# Designing a minibinder for an AsnC/Lrp ligand binding domain

A leucine on one of the target's strands offers a binder two kinds of grip: a greasy side chain to pack against and a backbone available for hydrogen bonding. The target is the transcription regulator AsnC/Lrp ligand binding domain-containing protein from Burkholderiaceae.

Target sequence: MVQSIARATRKLHTVVAFDVTLPGLDSSGPRRILQKALGGEARMQVIATDRRHDCLTLHVEVPSRSLSDVIGIITSRFEQATLGRATTYSLRC

The starting design is an 80-residue minibinder with two helices joined by a loop: KKSKKSRKKARKFLKLLRELFRKFMKIAEKAFENDMKFNENPGEDDGELEEEMEEFYEEVYNRAIKKYNKIHRIFRRINR

The two are predicted to dock like this:
């Protein structure tokens, strides 16, 4: 009963979470581009900067968008992006 | 190996790779959505199948991402 009712009544708010590694050490441009393309609810934070390899890594969380949609945006805007592991999860309420 | 022609070919290949990768991810996600919808029937399902399917498709996505990154890196070096 609980599992049937919970699934039927739950309005899922899917969140896509993943890391993306970009060339360069300045995140301001990439953050601006991603914020505009993904919307105001997207969250992104610099979680790593690698001066040796001249790259930085952003952790990105995007609610209410599919993984394929987000990947499409990233690969279209950033030709040299490296994609980290992706997690898609649903928020209740 | 770093000729202009070789770099131009690598750039074109990388563009096609990105387009193909995007299409694959879309198809996989649609398959996941259809499987989830198909298994919404009440009855025997207590959420374990749903969880297993989520884990399966998450692994599918991440394997594709790994393959994409590997191929992209090889051809990116040529395009430098």
């Amino acid at each position: 009963m609980v599992q049937s009712i919970a699934r039927a009544t739950r309005k899922l708010h899917t969140v896509v979470a993943f890391d993306v590694t970009l060339p360069g050490l300045d995140s301001s441009g990439p953050r601006r581009i991603l914020q505009k393309a993904l919307g105001g609810e997207a969250r992104m934070q610099v979680i790593a900067t690698d001066r040796r390899h001249d790259c930085l890594t952003l952790h990105v969380e995007v609610p209410s968008r599919s993984l394929s949609d987000v990947i499409g945006i990233i690969t279209s805007r950033f030709e040299q992006a490296t994609l980290g592991r992706a997690t898609t999860y649903s928020l209740r309420c | 190996k770093k000729s202009k022609k070789s770099r131009k070919k690598a750039r074109k290949f990388l563009k096609l790779l990105r387009e193909l990768f995007r299409k694959f991810m879309k198809i996989a996600e649609k398959a996941f959505e259809n499987d989830m919808k198909f298994n919404e029937n009440p009855g025997e399902d207590d959420g374990e199948l749903e969880e297993e399917m989520e884990e399966f498709y998450e692994e599918v996505y991440n394997r594709a991402i790994k393959k994409y990154n590997k191929i992209h890196r090889i051809f990116r070096r040529i395009n430098r």

All structures and binding effects here are computed rather than measured, and may be mistaken.

That leucine is target Leu83. The binder's first helix lies against the target helix carrying Ile71, while its second runs past Leu83 and along the strand.

1. The first variant has tyrosine in place of Asn41, asparagine in place of Asp45 and serine in place of Asn62. Predicted binding strength is far lower than for the starting design. The two loop positions had no lasting contacts, but binder Asn62 hydrogen-bonded to the backbone of target Ala86. Serine may be too short to reach, though the variant has no reliable pose to check.

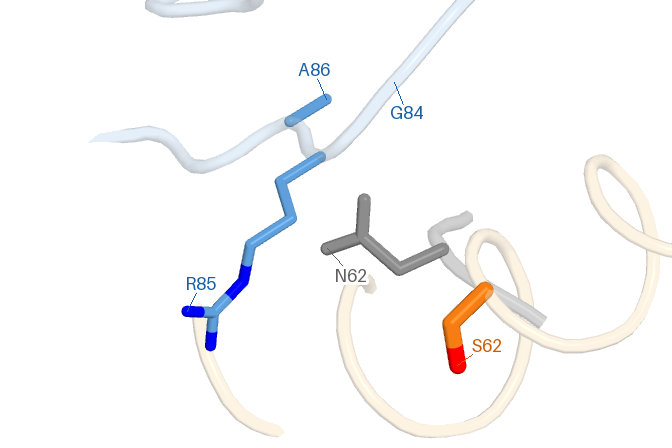
Serine (orange) in place of binder Asn62 (gray), with target Gly84, Arg85 and Ala86 in blue. Dashes in these pictures mark polar contacts in a single prediction; the discussion ignores those that don't recur across predictions.

2. The binder with threonine in place of Arg22, isoleucine in place of Glu50 and valine in place of Ile65 is expected to bind far less avidly than the best design so far. Its placement becomes uncertain. Binder Ile65 rested against target Ile71 and Leu83, so the smaller valine may leave a gap, although the other replacements could contribute.

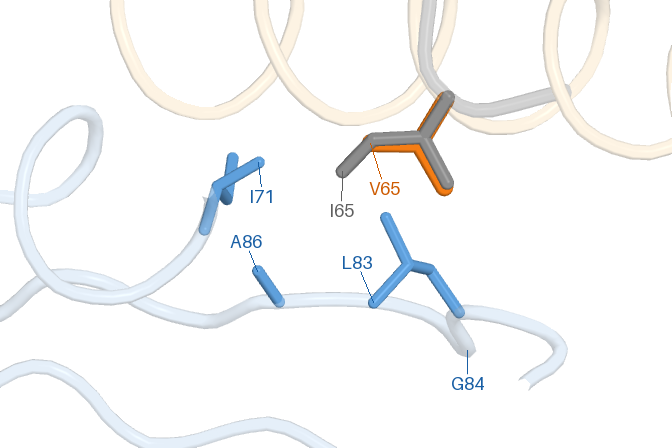
Valine in place of binder Ile65, near target Ile71 and Leu83.

3. With isoleucine in place of Phe21, tyrosine in place of Lys66 and asparagine in place of His72, the predicted verdict is severe impairment. No convincing complex emerges. Binder Phe21 covered target Ile71, Thr75 and Leu83, and binder His72 hydrogen-bonded to the backbone of target Glu79. Smaller side chains may fail to maintain either interaction.

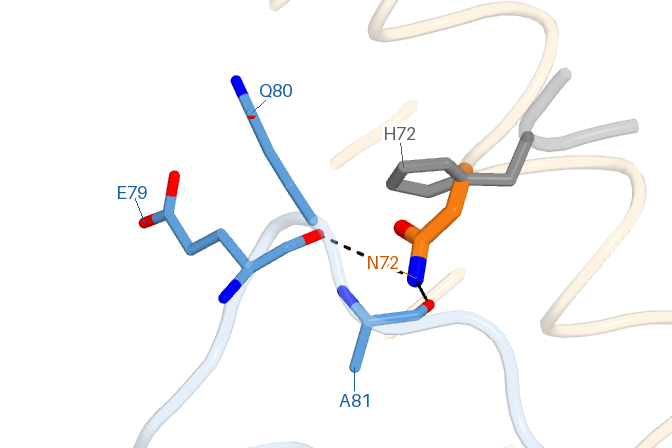
Asparagine in place of binder His72, near target Glu79, Gln80 and Ala81.

4. Next come alanine in place of Glu29, asparagine in place of Glu58, leucine in place of Asn62 and glutamate in place of Ile65. Computed verdict: a large loss. Alanine and leucine cannot reproduce the old side chains' hydrogen bonds to target Ser66, Ser68 and Ala86, and glutamate would bring charge against target Ile71 and Leu83. Without a trustworthy pose, all remain suspects.

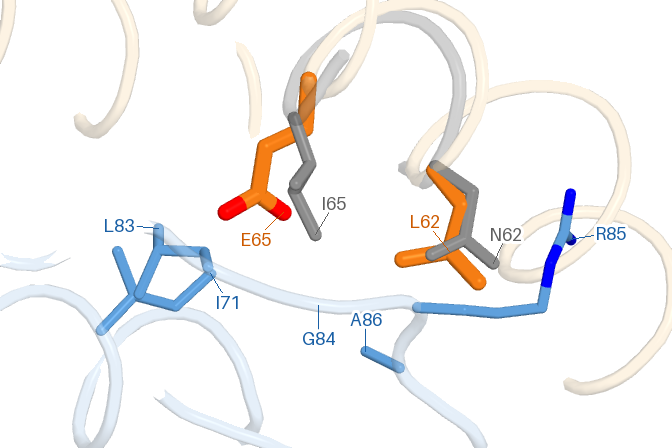
Leucine in place of binder Asn62 and glutamate in place of Ile65, overlaid on the earlier design's pose, near target Ile71, Leu83 and Ala86.

5. Arginine in place of Glu29, serine in place of Gly43 and lysine in place of Glu59 are predicted to make the design bind much worse. How it would dock is unclear. Binder Glu59 formed a salt bridge with target Arg85, which lysine could repel, while arginine may fit poorly beside target Ser66 and Ser68.

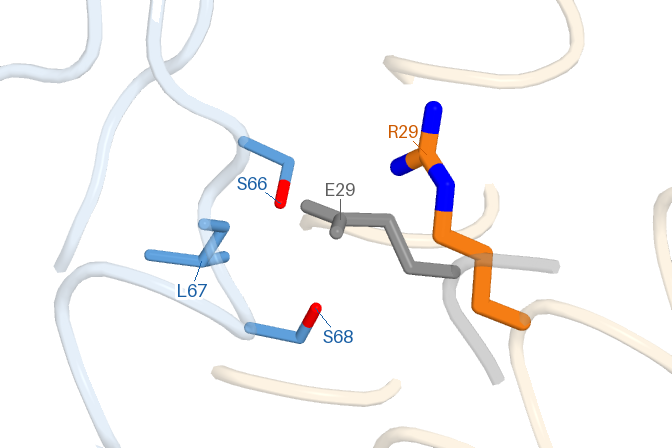
Arginine in place of binder Glu29, near target Ser66, Leu67 and Ser68.

6. This variant carries lysine in place of Phe21, threonine in place of Arg22, glutamine in place of Asp45 and histidine in place of Asp46; modelled binding is sharply diminished. It finds no dependable position. The loop aspartates had no lasting contacts, so a likelier cause is the charged lysine where an aromatic ring met target Ile71 and Leu83.

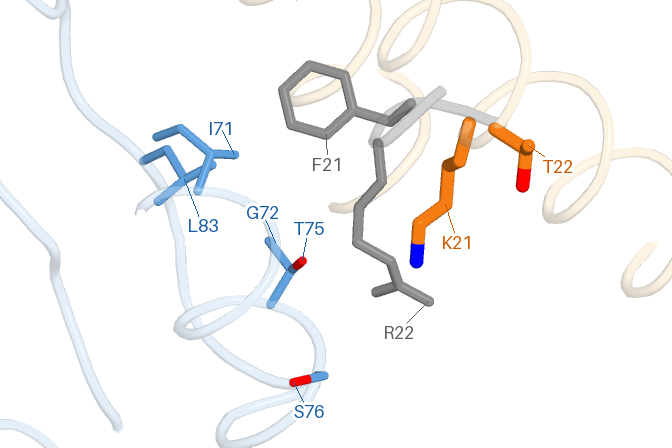
Lysine in place of binder Phe21 and threonine in place of Arg22, near target Ile71, Thr75 and Leu83.

7. With tryptophan in place of Phe21, threonine in place of Met25 and methionine in place of Asn62, predicted binding strength is far lower than for the best design so far. The complex is too uncertain to inspect. Tryptophan may crowd target Ile71, threonine may fall short of target Leu67, and methionine would forfeit the hydrogen bond to target Ala86.

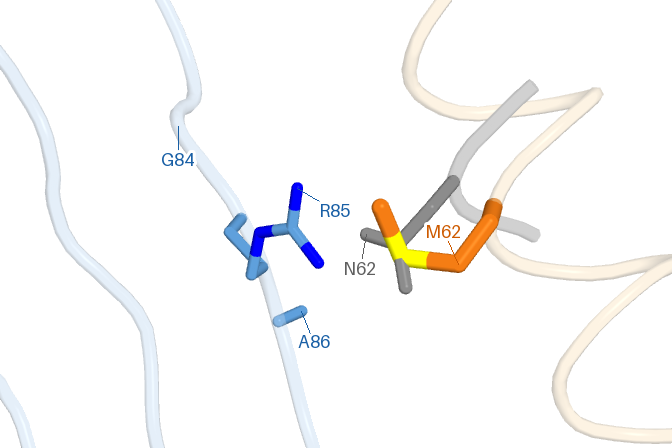
Methionine in place of binder Asn62, near target Gly84, Arg85 and Ala86.

8. The binder with leucine in place of Arg22 is expected to bind far more avidly than the best design so far. This first-helix arginine touched target Gly72 and hydrogen-bonded to target Thr75. Leucine settles against target Ile71 and Gly72, while binder Arg18 picks up hydrogen bonds to target Thr75 and the Gly72 backbone. Glycine's lack of a side chain plausibly leaves room for close nonpolar packing, outweighing small losses elsewhere. Leu22 is carried forward.

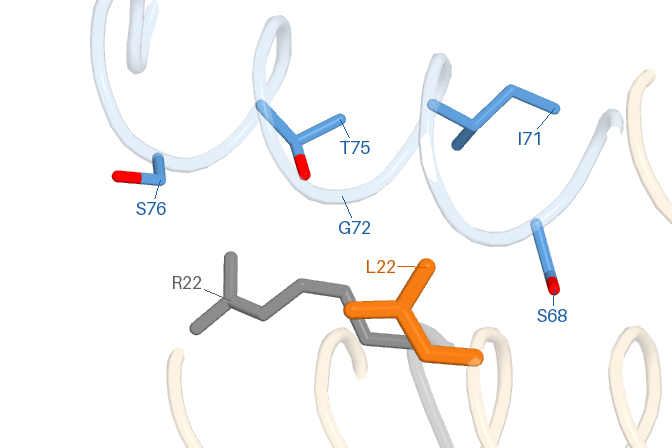
Leucine in place of binder Arg22, near target Ile71, Gly72 and Thr75.

9. If isoleucine is introduced in place of Asn69, the predicted verdict is impairment. From the second helix, isoleucine touches target Thr82 and Leu83 but cannot make asparagine's hydrogen bond to the Leu83 backbone. Binder Phe21 and Tyr68 also lose contact with that leucine. A polar partner seems more useful here than extra grease.

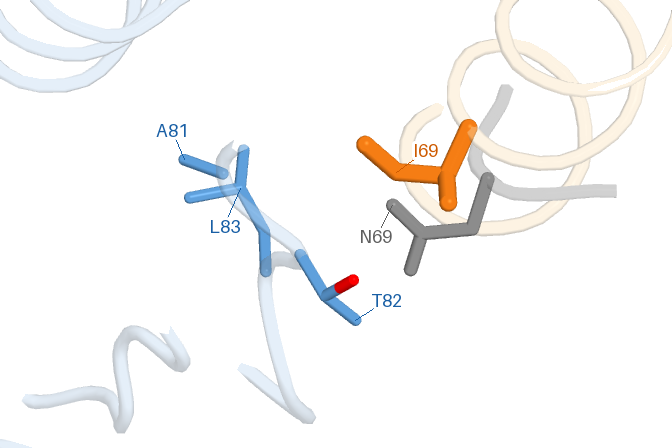
Isoleucine in place of binder Asn69, near target Thr82 and Leu83.

10. Next come tyrosine in place of Met25, asparagine in place of Glu58 and tyrosine in place of Asn62. Computed verdict: a large loss. No credible docking remains. Binder Met25 lay against target Leu67 and Ser68, and binder Asn62 bonded to the strand's backbone; bulky rings may overfill either spot.

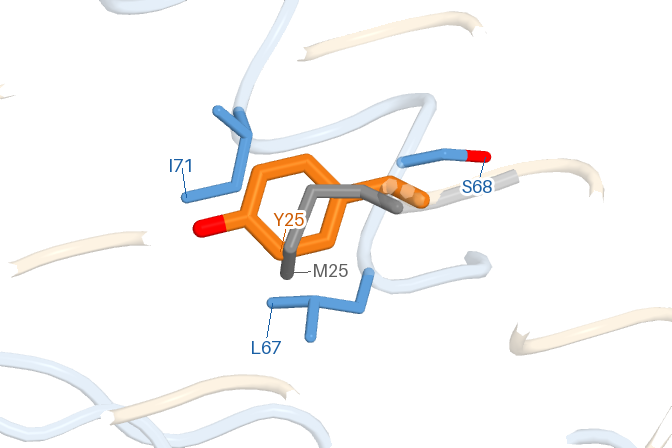
Tyrosine in place of binder Met25, near target Leu67, Ser68 and Ile71.

11. Serine in place of Arg18, methionine in place of Leu22, serine in place of Ile65 and glutamate in place of His72 are predicted to make the design bind much worse. All of these positions touched the target, and the pose is now unresolved. The small serines probably surrender the bonds to target Gly72 and Thr75 and the packing against target Ile71 and Leu83.

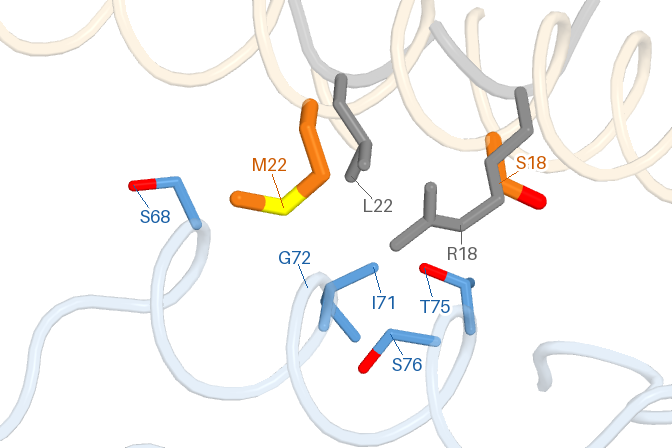
Methionine in place of binder Leu22 and serine in place of Arg18, near target Ile71, Gly72 and Thr75.

12. This variant carries tyrosine in place of Arg11, glycine in place of Pro42, leucine in place of Tyr61 and methionine in place of Arg76; modelled binding is diminished. Leucine still meets target Leu67, and methionine still meets target Gln80, but without arginine's hydrogen bonds. That loss, or a floppier loop, may outweigh new salt bridges from binder Glu40 and Glu50 to target Arg10.

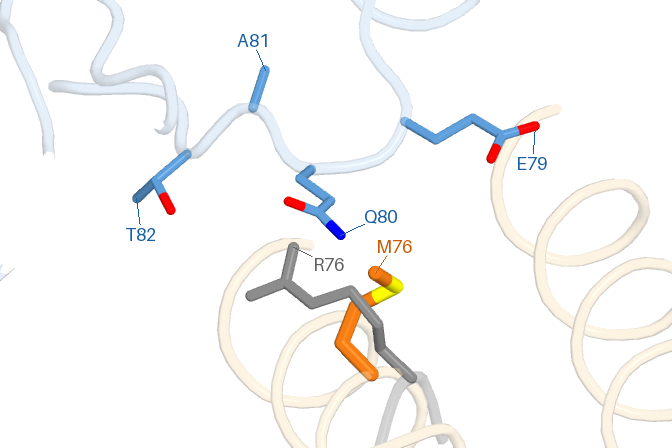
Methionine in place of binder Arg76, near target Glu79, Gln80 and Ala81.

13. With alanine in place of Glu54, predicted binding strength is about level with the best design so far. This second-helix glutamate only grazed target Ser90, and alanine makes no lasting contact, so there was apparently little to lose. The replacement is not kept.

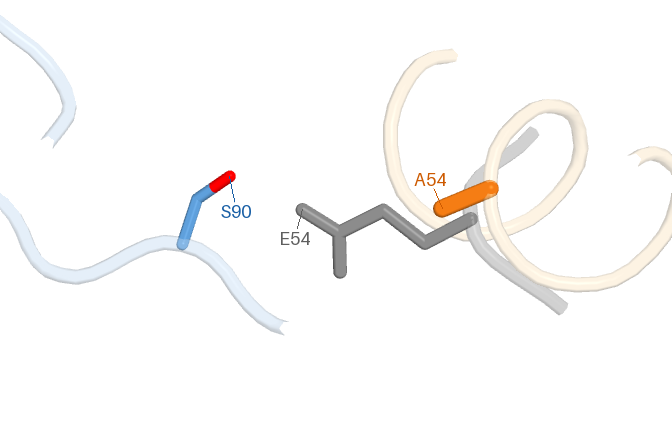
Alanine in place of binder Glu54, near target Ser90.

14. The binder with leucine in place of Met25, asparagine in place of Glu58 and glutamate in place of Asn69 is expected to bind more avidly than the best design so far. Binder Leu25 exchanges contact with target Leu67 for Ile71. Binder Asn58 trades a salt bridge with target Arg85 for hydrogen bonds to target Thr88's backbone and side chain, and binder Glu69 preserves the backbone bond to target Leu83. Asn58 also appeared in variants 4 and 10, where its companions may have masked any benefit. Credit cannot be divided, and all three are carried forward.

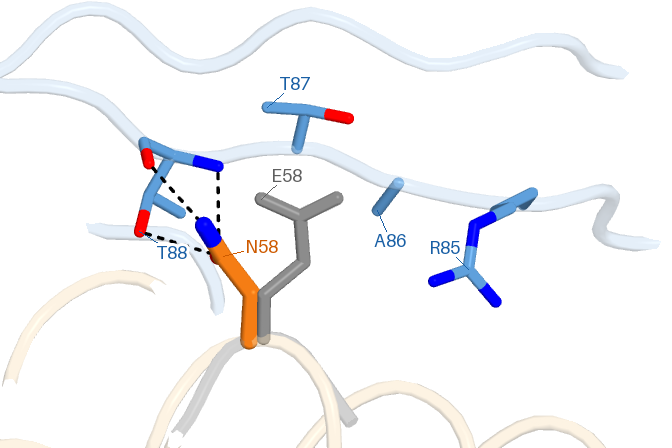
Asparagine in place of binder Glu58, near target Arg85, Thr87 and Thr88.

15. With lysine in place of Arg18, tryptophan in place of Gly47, tyrosine in place of Asn58 and proline in place of Glu59, the predicted verdict is severe impairment. The binder cannot be placed reliably. Lysine may not match arginine's bonds to target Gly72 and Thr75, tyrosine may disrupt those to target Thr88, and proline could kink the second helix.

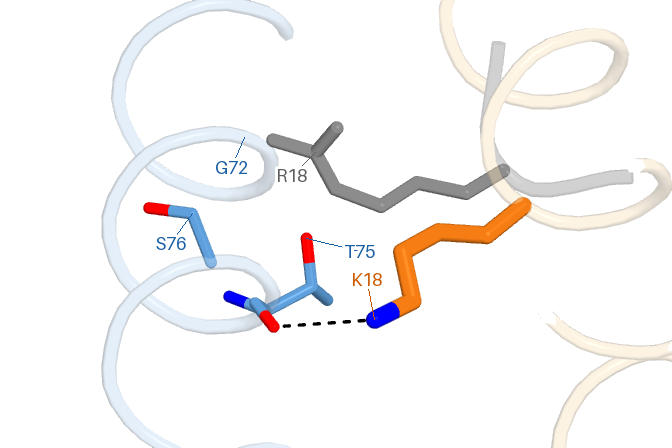
Lysine in place of binder Arg18, near target Gly72, Thr75 and Ser76.

16. Next come glutamine in place of Ala31, valine in place of Glu50, histidine in place of Glu54 and alanine in place of Lys70. Computed verdict: a gain. Binder Val50 swaps a salt bridge with target Arg92 for nonpolar contact with target Leu12. Binder His54 bonds to target Ser90's side chain, as glutamate by now did, but trades the Ser90 backbone bond for bonds to target Thr88. These are the likelier contributors, since binder positions 31 and 70 make no lasting contacts, but neither is tested alone. All four are kept.

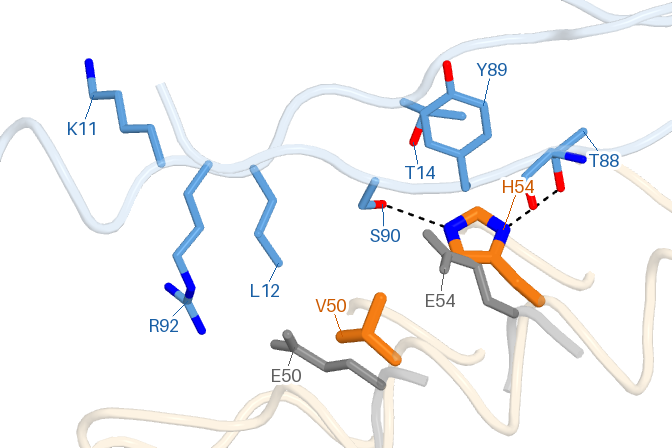
Histidine in place of binder Glu54 and valine in place of Glu50, near target Leu12, Thr88 and Ser90.

Variant 16 is the best overall, with predicted binding far better than the start. It carries Leu22, Leu25, Gln31, Val50, His54, Asn58, Glu69 and Ala70.

Final sequence: KKSKKSRKKARKFLKLLRELFLKFLKIAEKQFENDMKFNENPGEDDGELVEEMHEFYNEVYNRAIKKYEAIHRIFRRINR

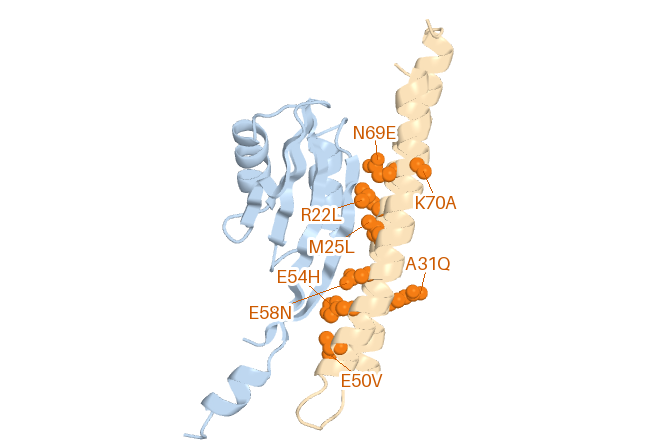
The final complex, with the target pale blue, the binder pale orange and side chains that differ from the start as orange spheres.

The predictions favor a nonpolar center, with binder Phe21, Leu22 and Ile65 covering the patch formed by target Ile71, Gly72 and Leu83. Leucine at position 22 is the only gain traced to a single replacement.

Around that center, they favor side chains that hydrogen-bond to the target's backbone: binder Arg18 to target Gly72, binder Asn62 to target Ala86, binder Asn69 or Glu69 to target Leu83, and binder His54 and Asn58 to target Thr88. At the edges, binder Glu29 and Arg76 bond to target Ser68 and Gln80, respectively. Salt bridges to target Arg85 and Arg92 appear exchangeable for other contacts.

The predictions disfavor trading a backbone hydrogen bond for grease, most clearly at binder position 69. On the weaker evidence of combined replacements, they also disfavor charged or smaller side chains at 21 and 65, bulky rings at 25, 58 and 62, and proline within the second helix.